# Nanobody mutations against an Acidobacteriota PilZ domain-containing protein

Target, a PilZ domain-containing protein from an Acidobacteriota bacterium: MVTPFFDDAKDSAGRILPRHIFEARIGIRLQRGRQRLTLHGWTRDFSESGLGAFVAEALVLGELVTLEVPLPNCDKQVIPAKIARVLGTECGFQFTALSAEQRTRIRAALKAHPVIPYHSKGQ

Starting nanobody, numbered sequentially like the target: QVQLVETGGGSVQAGDSLTLSCAASERNENIEILGWYRQVPGKEREPVAALFTRGGSTNYADSVEGRFTISRDNAKNTMYLRMSSLKPEDTAVYYCAALIERSSSYAESYWGQGTQVTVSS

The two are predicted to dock like this:
């Protein structure tokens, strides 16, 4: 059973955005105080608005990060994001500042990945 | 709960091969990712290789792509990391992990205790 790592992504009509299987290694750059850190995670899924991943290190809700995402059919994308969900080692990232070009690249990548079947909320 | 035990670590020379094993105490059909991580003292633990059980795909850190191979033997509940063309930079404690999503609101990870790999030039 596949469950999304992030909630409440919706299109302009209020419909829940579909999530797609995305199985990759990502980089997660963040700054805590004066220290710059690069962490890594294994993704499970993504959508137009974000991605879900397992991350071994502790992350904090609301933290701003820069993701290094190996989208298919293009070079690694550098995407600003906010940590929107943290449950154990599961983390959801919400993209915060996508250019029109990046949005196009994400949409193209989504077409290349299978949609994950929707389950009822809470499952 | 799943217990994971790594074996196969040791000291080798640069260019050697080494295979790590990770035996699980029981089958668990809810495992979503079987993975290998490594940690060098003073640095964050990094993912090295993963097997995504849903689709059967594998993924690797750039630094090990083409040299390391993750695999599993379901009959033995054992995962492997075959490491070839080892470099001193591969020196680390290696951990196996099983990442399990129990519900839409909860995920668990199970980790081994780690096995040291030391690669001398």
């Amino acid at each position: 059973m596949v469950t999304p790592f992030f909630d409440d992504a919706k299109d302009s009509a209020g419909r829940i955005l579909p999530r797609h299987i995305f199985e990759a290694r990502i980089g997660i750059r963040l700054q805590r105080g004066r220290q710059r850190l690069t962490l890594h995670g294994w993704t499970r899924d993504f959508s137009e608005s974000g991605l879900g991943a397992f991350v071994a290190e502790a992350l904090v809700l609301g933290e701003l990060v820069t993701l290094e995402v190996p989208l298919p059919n293009c070079d690694k994308q550098v995407i600003p994001a906010k940590i929107a969900r943290v449950l154990g080692t599961e983390c959801g990232f919400q993209f915060t500042a996508l250019s029109a070009e990046q949005r196009t690249r994400i949409r193209a990548a989504l077409k290349a990945h299978p949609v994950i079947p929707y389950h009822s909320k809470g499952q | 709960q799943v217990q994971l035990v790594e074996t196969g670590g040791g000291s080798v020379q640069a260019g050697d091969s080494l295979t790590l094993s990770c035996a699980a105490s029981e089958r668990n059909e809810n495992i979503e990712i079987l993975g290998w991580y490594r940690q060098v003292p003073g640095k964050e633990r990094e993912p090295v290789a993963a097997l995504f059980t849903r689709g059967g795909s594998t993924n690797y850190a750039d630094s090990v792509e083409g040299r390391f191979t993750i695999s599993r033997d379901n009959a033995k509940n054992t995962m492997y990391l075959r490491m070839s063309s080892l470099k001193p930079e591969d020196t680390a404690v290696y951990y196996c992990a099983a990442l399990i999503e129990r519900s839409s609101s909860y995920a668990e990870s199970y980790w081994g205790q780690g096995t040291q790999v030391t690669v001398s030039s």

All structures and binding effects described here were predicted by computation, not measured in a laboratory.

## A107T/E108L

The CDR3 mutations A107T/E108L produced a predicted gain over the starting nanobody. A107 had rested against target E90, whereas T107 touched target F54 and hydrogen-bonded to E90 through its backbone. Position 108 made no lasting target contact before or after. Elsewhere, binder P47 stopped packing against target R25, and binder E101 lost its salt bridge to target R44. Threonine's methyl group may suit the aromatic F54, although the two mutations were not tested separately. Both were carried forward.

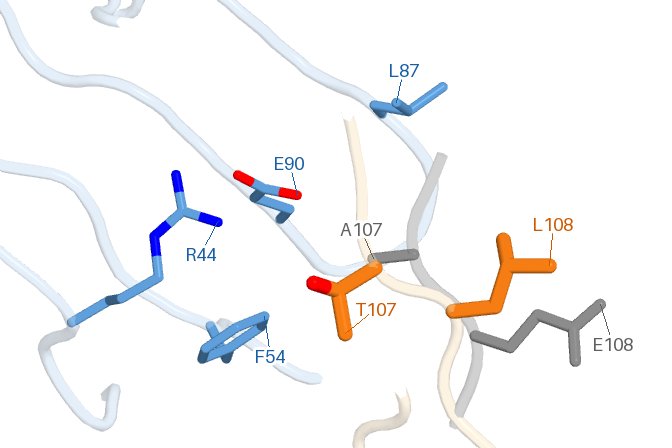
A107T/E108L with target R44, F54, L87 and E90; in the close-ups, old side chains are gray, new ones orange and target residues blue. Here and below, any dashes link polar atoms that lie close in one sampled model; some don't hold up in repeat predictions, and the text doesn't count them.

## N59L

Predicted affinity fell with N59L in CDR2. Leucine kept asparagine's contacts with target A24 and W42 and also reached E23, but the nanobody shifted on the target. Contacts were rearranged elsewhere, and binder F52 came away from W42. Losing that aromatic pairing may have outweighed the additions, and N59 was retained.

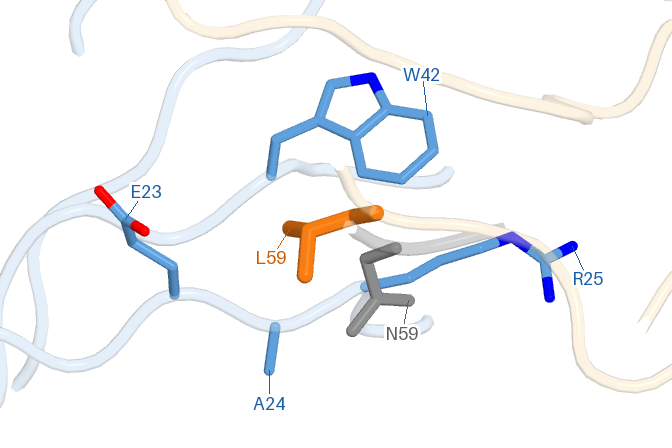
N59L with target E23, A24, R25 and W42.

## N59F

With N59F at the same position, computed binding went down sharply. The nanobody could no longer be placed reliably, so the new ring's contacts were unknown. Together with the leucine result, this suggested that the space beside target A24 and W42 suited a compact polar residue better than a hydrophobic one.

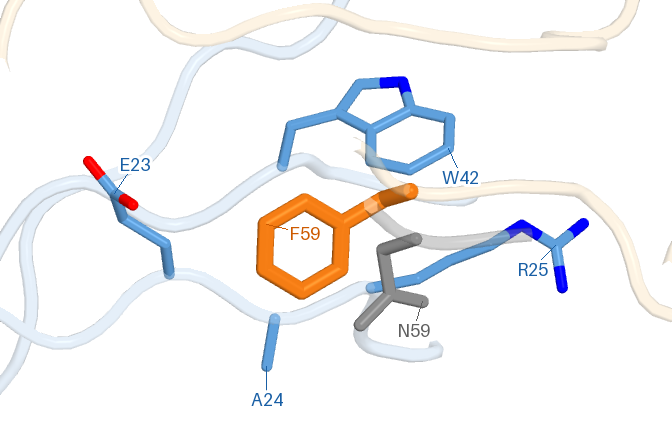
N59F with target E23, A24, R25 and W42.

## A50W/S104F

Combining A50W in CDR2 with S104F in CDR3 led to a large predicted loss. A50 had lain against target W42, while S104 had only grazed target M1, V2, T3 and K121. The variant had no dependable binding geometry. Either ring might have crowded the interface, and neither was kept.

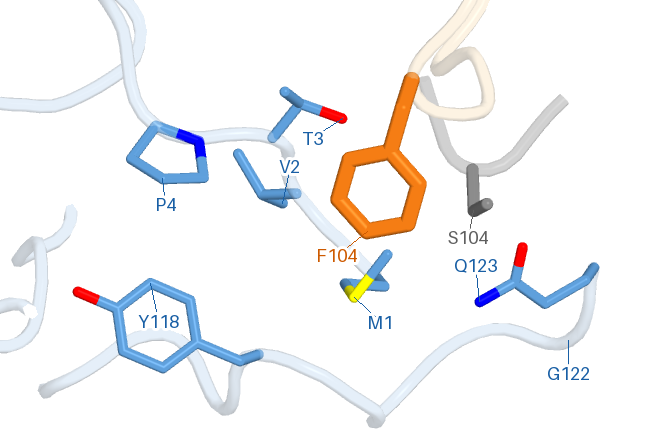
S104F, with the variant overlaid on the earlier design's pose, beside target M1, V2, T3, P4, Y118, G122 and Q123.

## A50W

On its own, A50W also came out far behind in the prediction, again without a trustworthy complex. This mutation was therefore enough to account for the preceding loss, leaving the effect of S104F unknown. Alanine's methyl group had touched target W42 directly, and there was probably no room for an indole in its place.

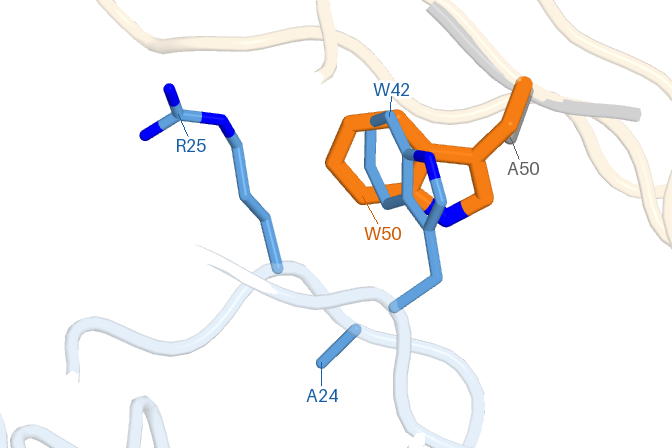
A50W, with the variant overlaid on the earlier design's pose, beside target A24, R25 and W42.

## I33W

The CDR1 mutation I33W lowered predicted affinity steeply. Isoleucine had made a hydrophobic contact with target F54, but with tryptophan the nanobody's position became uncertain. The broad, rigid ring may not have fitted where the branched aliphatic side chain had, so I33 stayed.

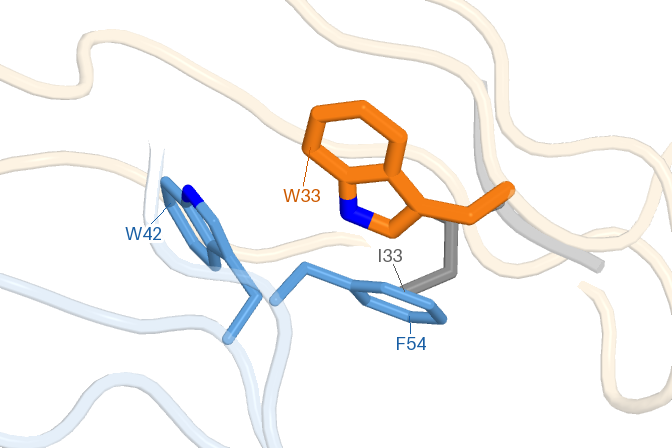
I33W with target W42 and F54.

## L99F

Computed binding went up with L99F in CDR3. Leucine had touched only target F54; phenylalanine kept that contact and extended to A56 and T89 in the nearby target loops. The ring plausibly filled space that leucine had left open.

Elsewhere, binder E32 met target F54, binder F52 met target A24, and the backbone of binder S57 hydrogen-bonded to target E23. Binder E44, E46 and R54 lost their contacts with target L39, R25 and I21, respectively. L99F joined A107T/E108L in the best design so far.

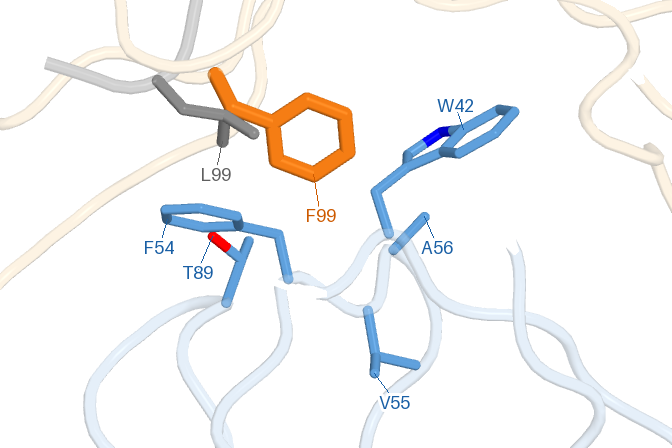
L99F with target W42, F54, V55, A56 and T89.

## F52Y/S57L

A large predicted loss followed F52Y/S57L in CDR2. F52 had nestled against target E23, A24 and W42, and S57 had hydrogen-bonded to E23 through both side chain and backbone. No reliable arrangement emerged for the variant. Leucine removed a hydrogen-bonding hydroxyl, while tyrosine added one at a possibly snug site. Either could have been responsible, and both were dropped.

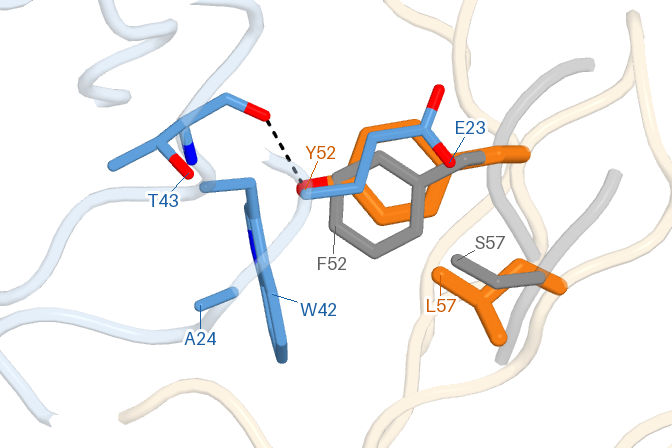
F52Y/S57L with target E23, A24, W42 and T43.

## S57L/Y106F

Pairing S57L with the CDR3 mutation Y106F likewise put the variant far behind in the prediction, with its placement unresolved. Y106 had lain against target L87 and G88, and phenylalanine preserved the ring that could do so. Suspicion thus fell on the loss of serine's hydrogen bond to target E23, though S57L was never tested alone.

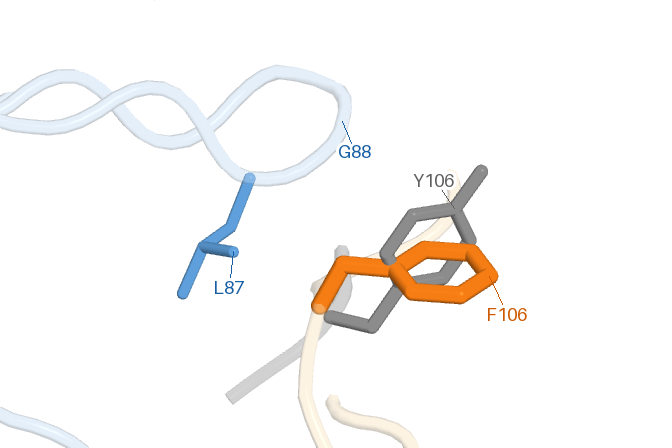
Y106F with target L87 and G88.

## E32R

Predicted affinity fell substantially with E32R in CDR1. Like glutamate, arginine touched target F54. It also formed a salt bridge with target E90, but brought its positive charge close to target R44. In CDR2, F52 lost contact with target A24, and the backbones of G55 and S57 lost their hydrogen bonds to target E23. Repulsion and the loosened CDR2 contacts probably cost more than the salt bridge supplied, and the mutation was set aside.

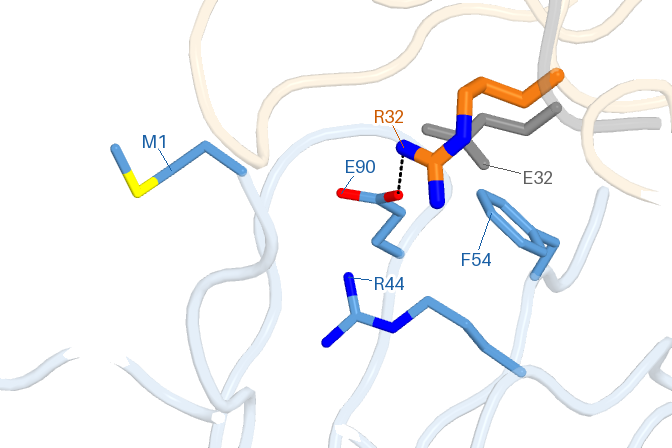
E32R with target M1, R44, F54 and E90.

## E32V

E32V left computed binding about the same. Valine maintained the contact with target F54, while binder E101 came near the like-charged target E90 and the backbone of binder S57 lost its bond to target E23. A negative charge at position 32 thus seemed dispensable, which pointed to arginine's own charge or length as the earlier problem. E32 was retained.

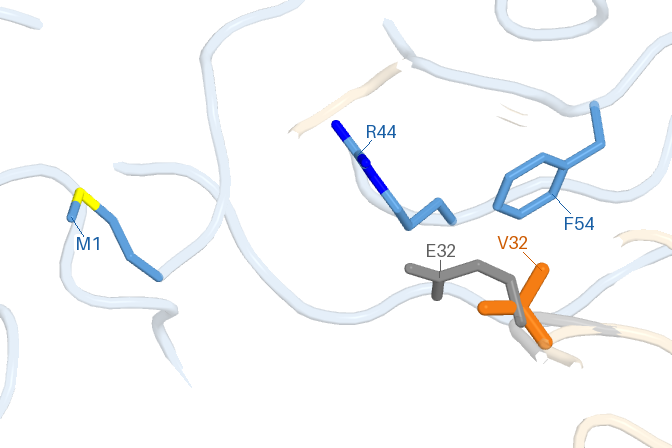
E32V with target M1, R44 and F54.

## S104N

The CDR3 mutation S104N made little difference to predicted affinity. In the best design so far, serine hydrogen-bonded to target T3, whereas asparagine found no steady partner. That bond, near the target's N-terminus, apparently contributed little. The mutation was not carried forward.

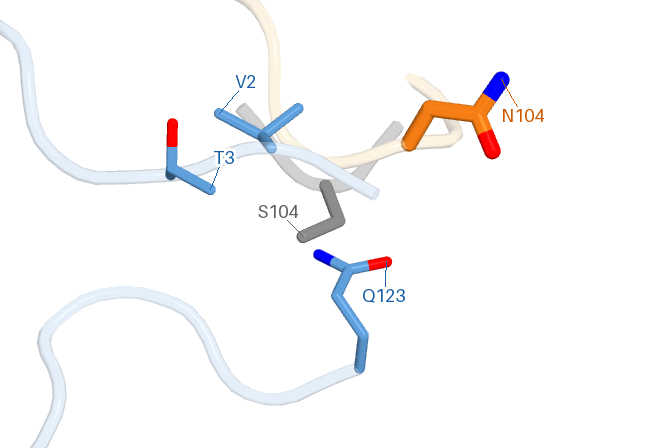
S104N with target V2, T3 and Q123.

## S57Y

Computed binding dropped markedly with S57Y in CDR2. Serine had hydrogen-bonded to target E23, and the tyrosine variant could not be positioned with confidence. Tyrosine also carries a hydroxyl, but holds it much farther from the backbone. Along with the S57L variants, this suggested that the site needed a short polar side chain.

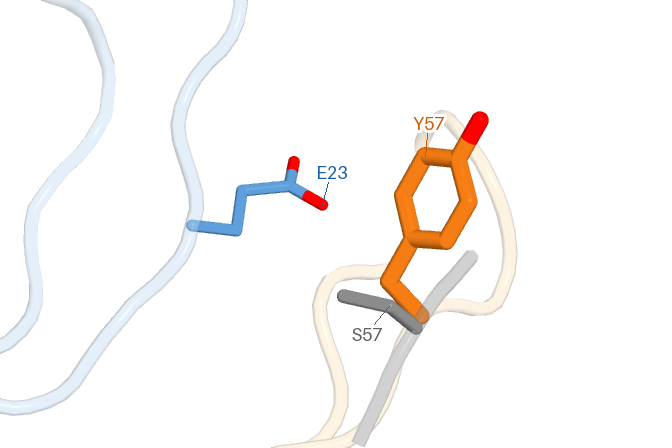
S57Y with target E23.

## F52P

F52P in CDR2 brought a heavy predicted loss and left the binding mode uncertain. Proline removed the aromatic ring that had lain against target E23, A24 and W42. It also restricts the backbone and lacks an amide hydrogen, so both lost packing and a distorted CDR2 were plausible causes. F52 stayed.

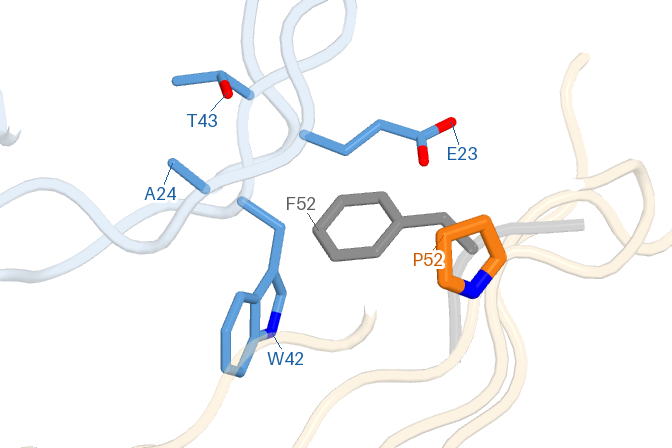
F52P, with the variant overlaid on the earlier design's pose, beside target E23, A24, W42 and T43.

## G55T

Predicted affinity rose with G55T in CDR2. Glycine had offered only a backbone hydrogen bond to target E23. Threonine hydrogen-bonded to E23 through its side chain and sat against both E23 and I21. Its hydroxyl and methyl groups appeared well matched to a loop that presented a carboxylate beside a hydrophobic residue.

Binder R54 gained a salt bridge to E23 and a hydrogen bond to the backbone of target R44, and binder E46 regained its salt bridge to target R25. Binder F52 lost contact with target A24, and binder S57 gave up its backbone bond to E23. G55T was added to the best design so far.

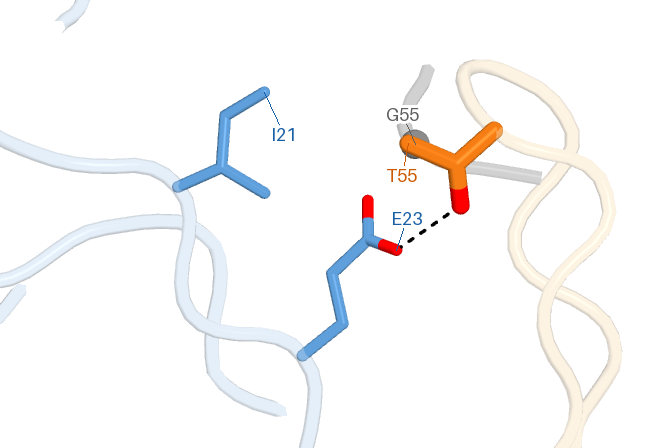
G55T with target I21 and E23.

## F52H/S104Y

The variant with F52H in CDR2 and S104Y in CDR3 came out far behind in the prediction, with no well-defined complex. F52 had been seated against target E23 and W42, while S104 now only brushed target T3 and L87. The smaller, more polar histidine may have been a poor partner for W42, but crowding by tyrosine could not be excluded. Neither mutation was kept.

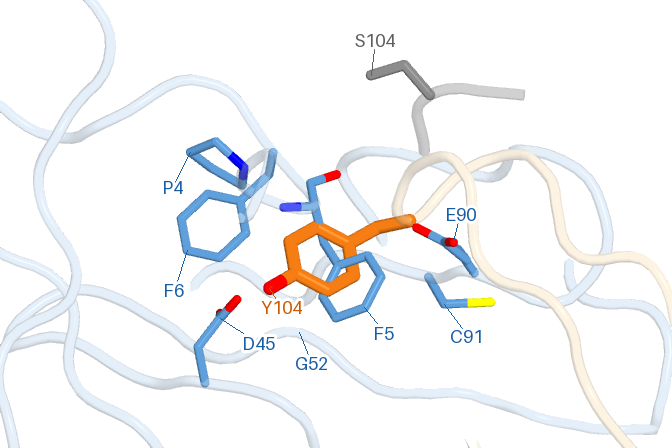
S104Y, with the variant overlaid on the earlier design's pose, beside target P4, F5, F6, D45, G52, E90 and C91.

## I33P

With I33P in CDR1, predicted affinity fell a long way. Proline still touched target W42 and F54, as isoleucine did by this stage, so the local contacts did not explain the result. Farther off, binder R54 lost its bonds to target E23 and the R44 backbone, and binder Y106 left target G88. An altered backbone may have disturbed the neighboring loops, and I33 was retained.

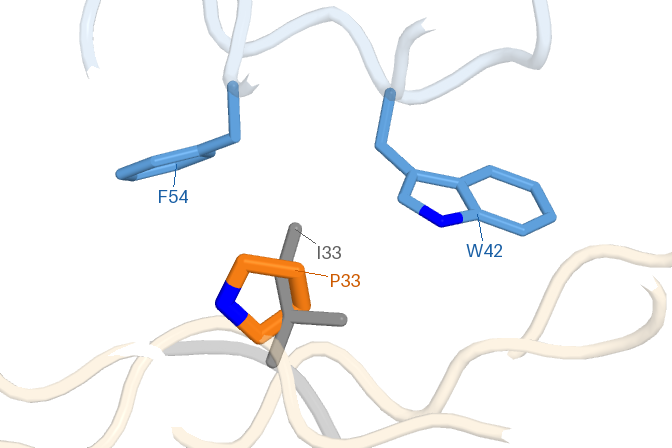
I33P with target W42 and F54.

## A50I/T55G

The CDR2 pair A50I/T55G caused a large predicted loss, and the nanobody's placement was again unreliable. Restoring glycine removed threonine's contacts with target I21 and E23, undoing an earlier predicted gain. Because G55 had previously supported a defined complex, crowding of target W42 by isoleucine was the likelier source of the disruption, although A50I was not isolated. Both mutations were discarded.

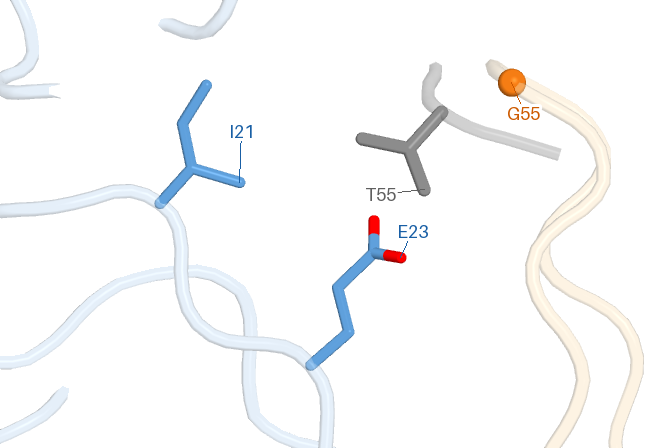
T55G with target I21 and E23.

## The final design and what the target favors

The best design overall carried G55T, L99F, A107T and E108L. It came out far ahead of the starting nanobody in the prediction, and its interface was modelled with confidence.

Final nanobody: QVQLVETGGGSVQAGDSLTLSCAASERNENIEILGWYRQVPGKEREPVAALFTRTGSTNYADSVEGRFTISRDNAKNTMYLRMSSLKPEDTAVYYCAAFIERSSSYTLSYWGQGTQVTVSS

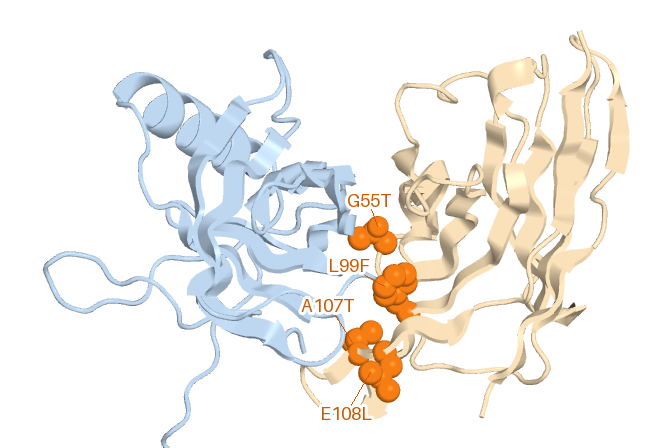
The whole final complex, with the target in pale blue, the nanobody in pale orange and the side chains that differ from the start as orange spheres.

The predictions favored close packing around two aromatic residues on the target's strands, W42 and F54. Around W42, they preferred a small side chain at binder position 50, phenylalanine at 52 and the compact polar asparagine at 59. Framework residues Y37 and P47, which were never varied, added a hydrogen bond and packing. Around F54, they favored isoleucine at binder position 33 and an aromatic ring at 99 that also reached target A56 and T89. Binder T107, introduced together with L108, touched F54 and hydrogen-bonded to target T89 and E90.

At target E23, the predictions favored short hydroxyl-bearing side chains, threonine at binder position 55 and serine at 57, alongside the salt bridge from binder R54. Binder positions 32 and 104 tolerated valine and asparagine, respectively, without predicted benefit.

The predictions argued against bulky rings at binder positions 33, 50, 57 and 59, leucine at 59, proline at 33 or 52, and arginine at 32 beside target R44. Larger side chains were favored where they appeared to fill open space with matching chemistry, as at positions 55 and 99.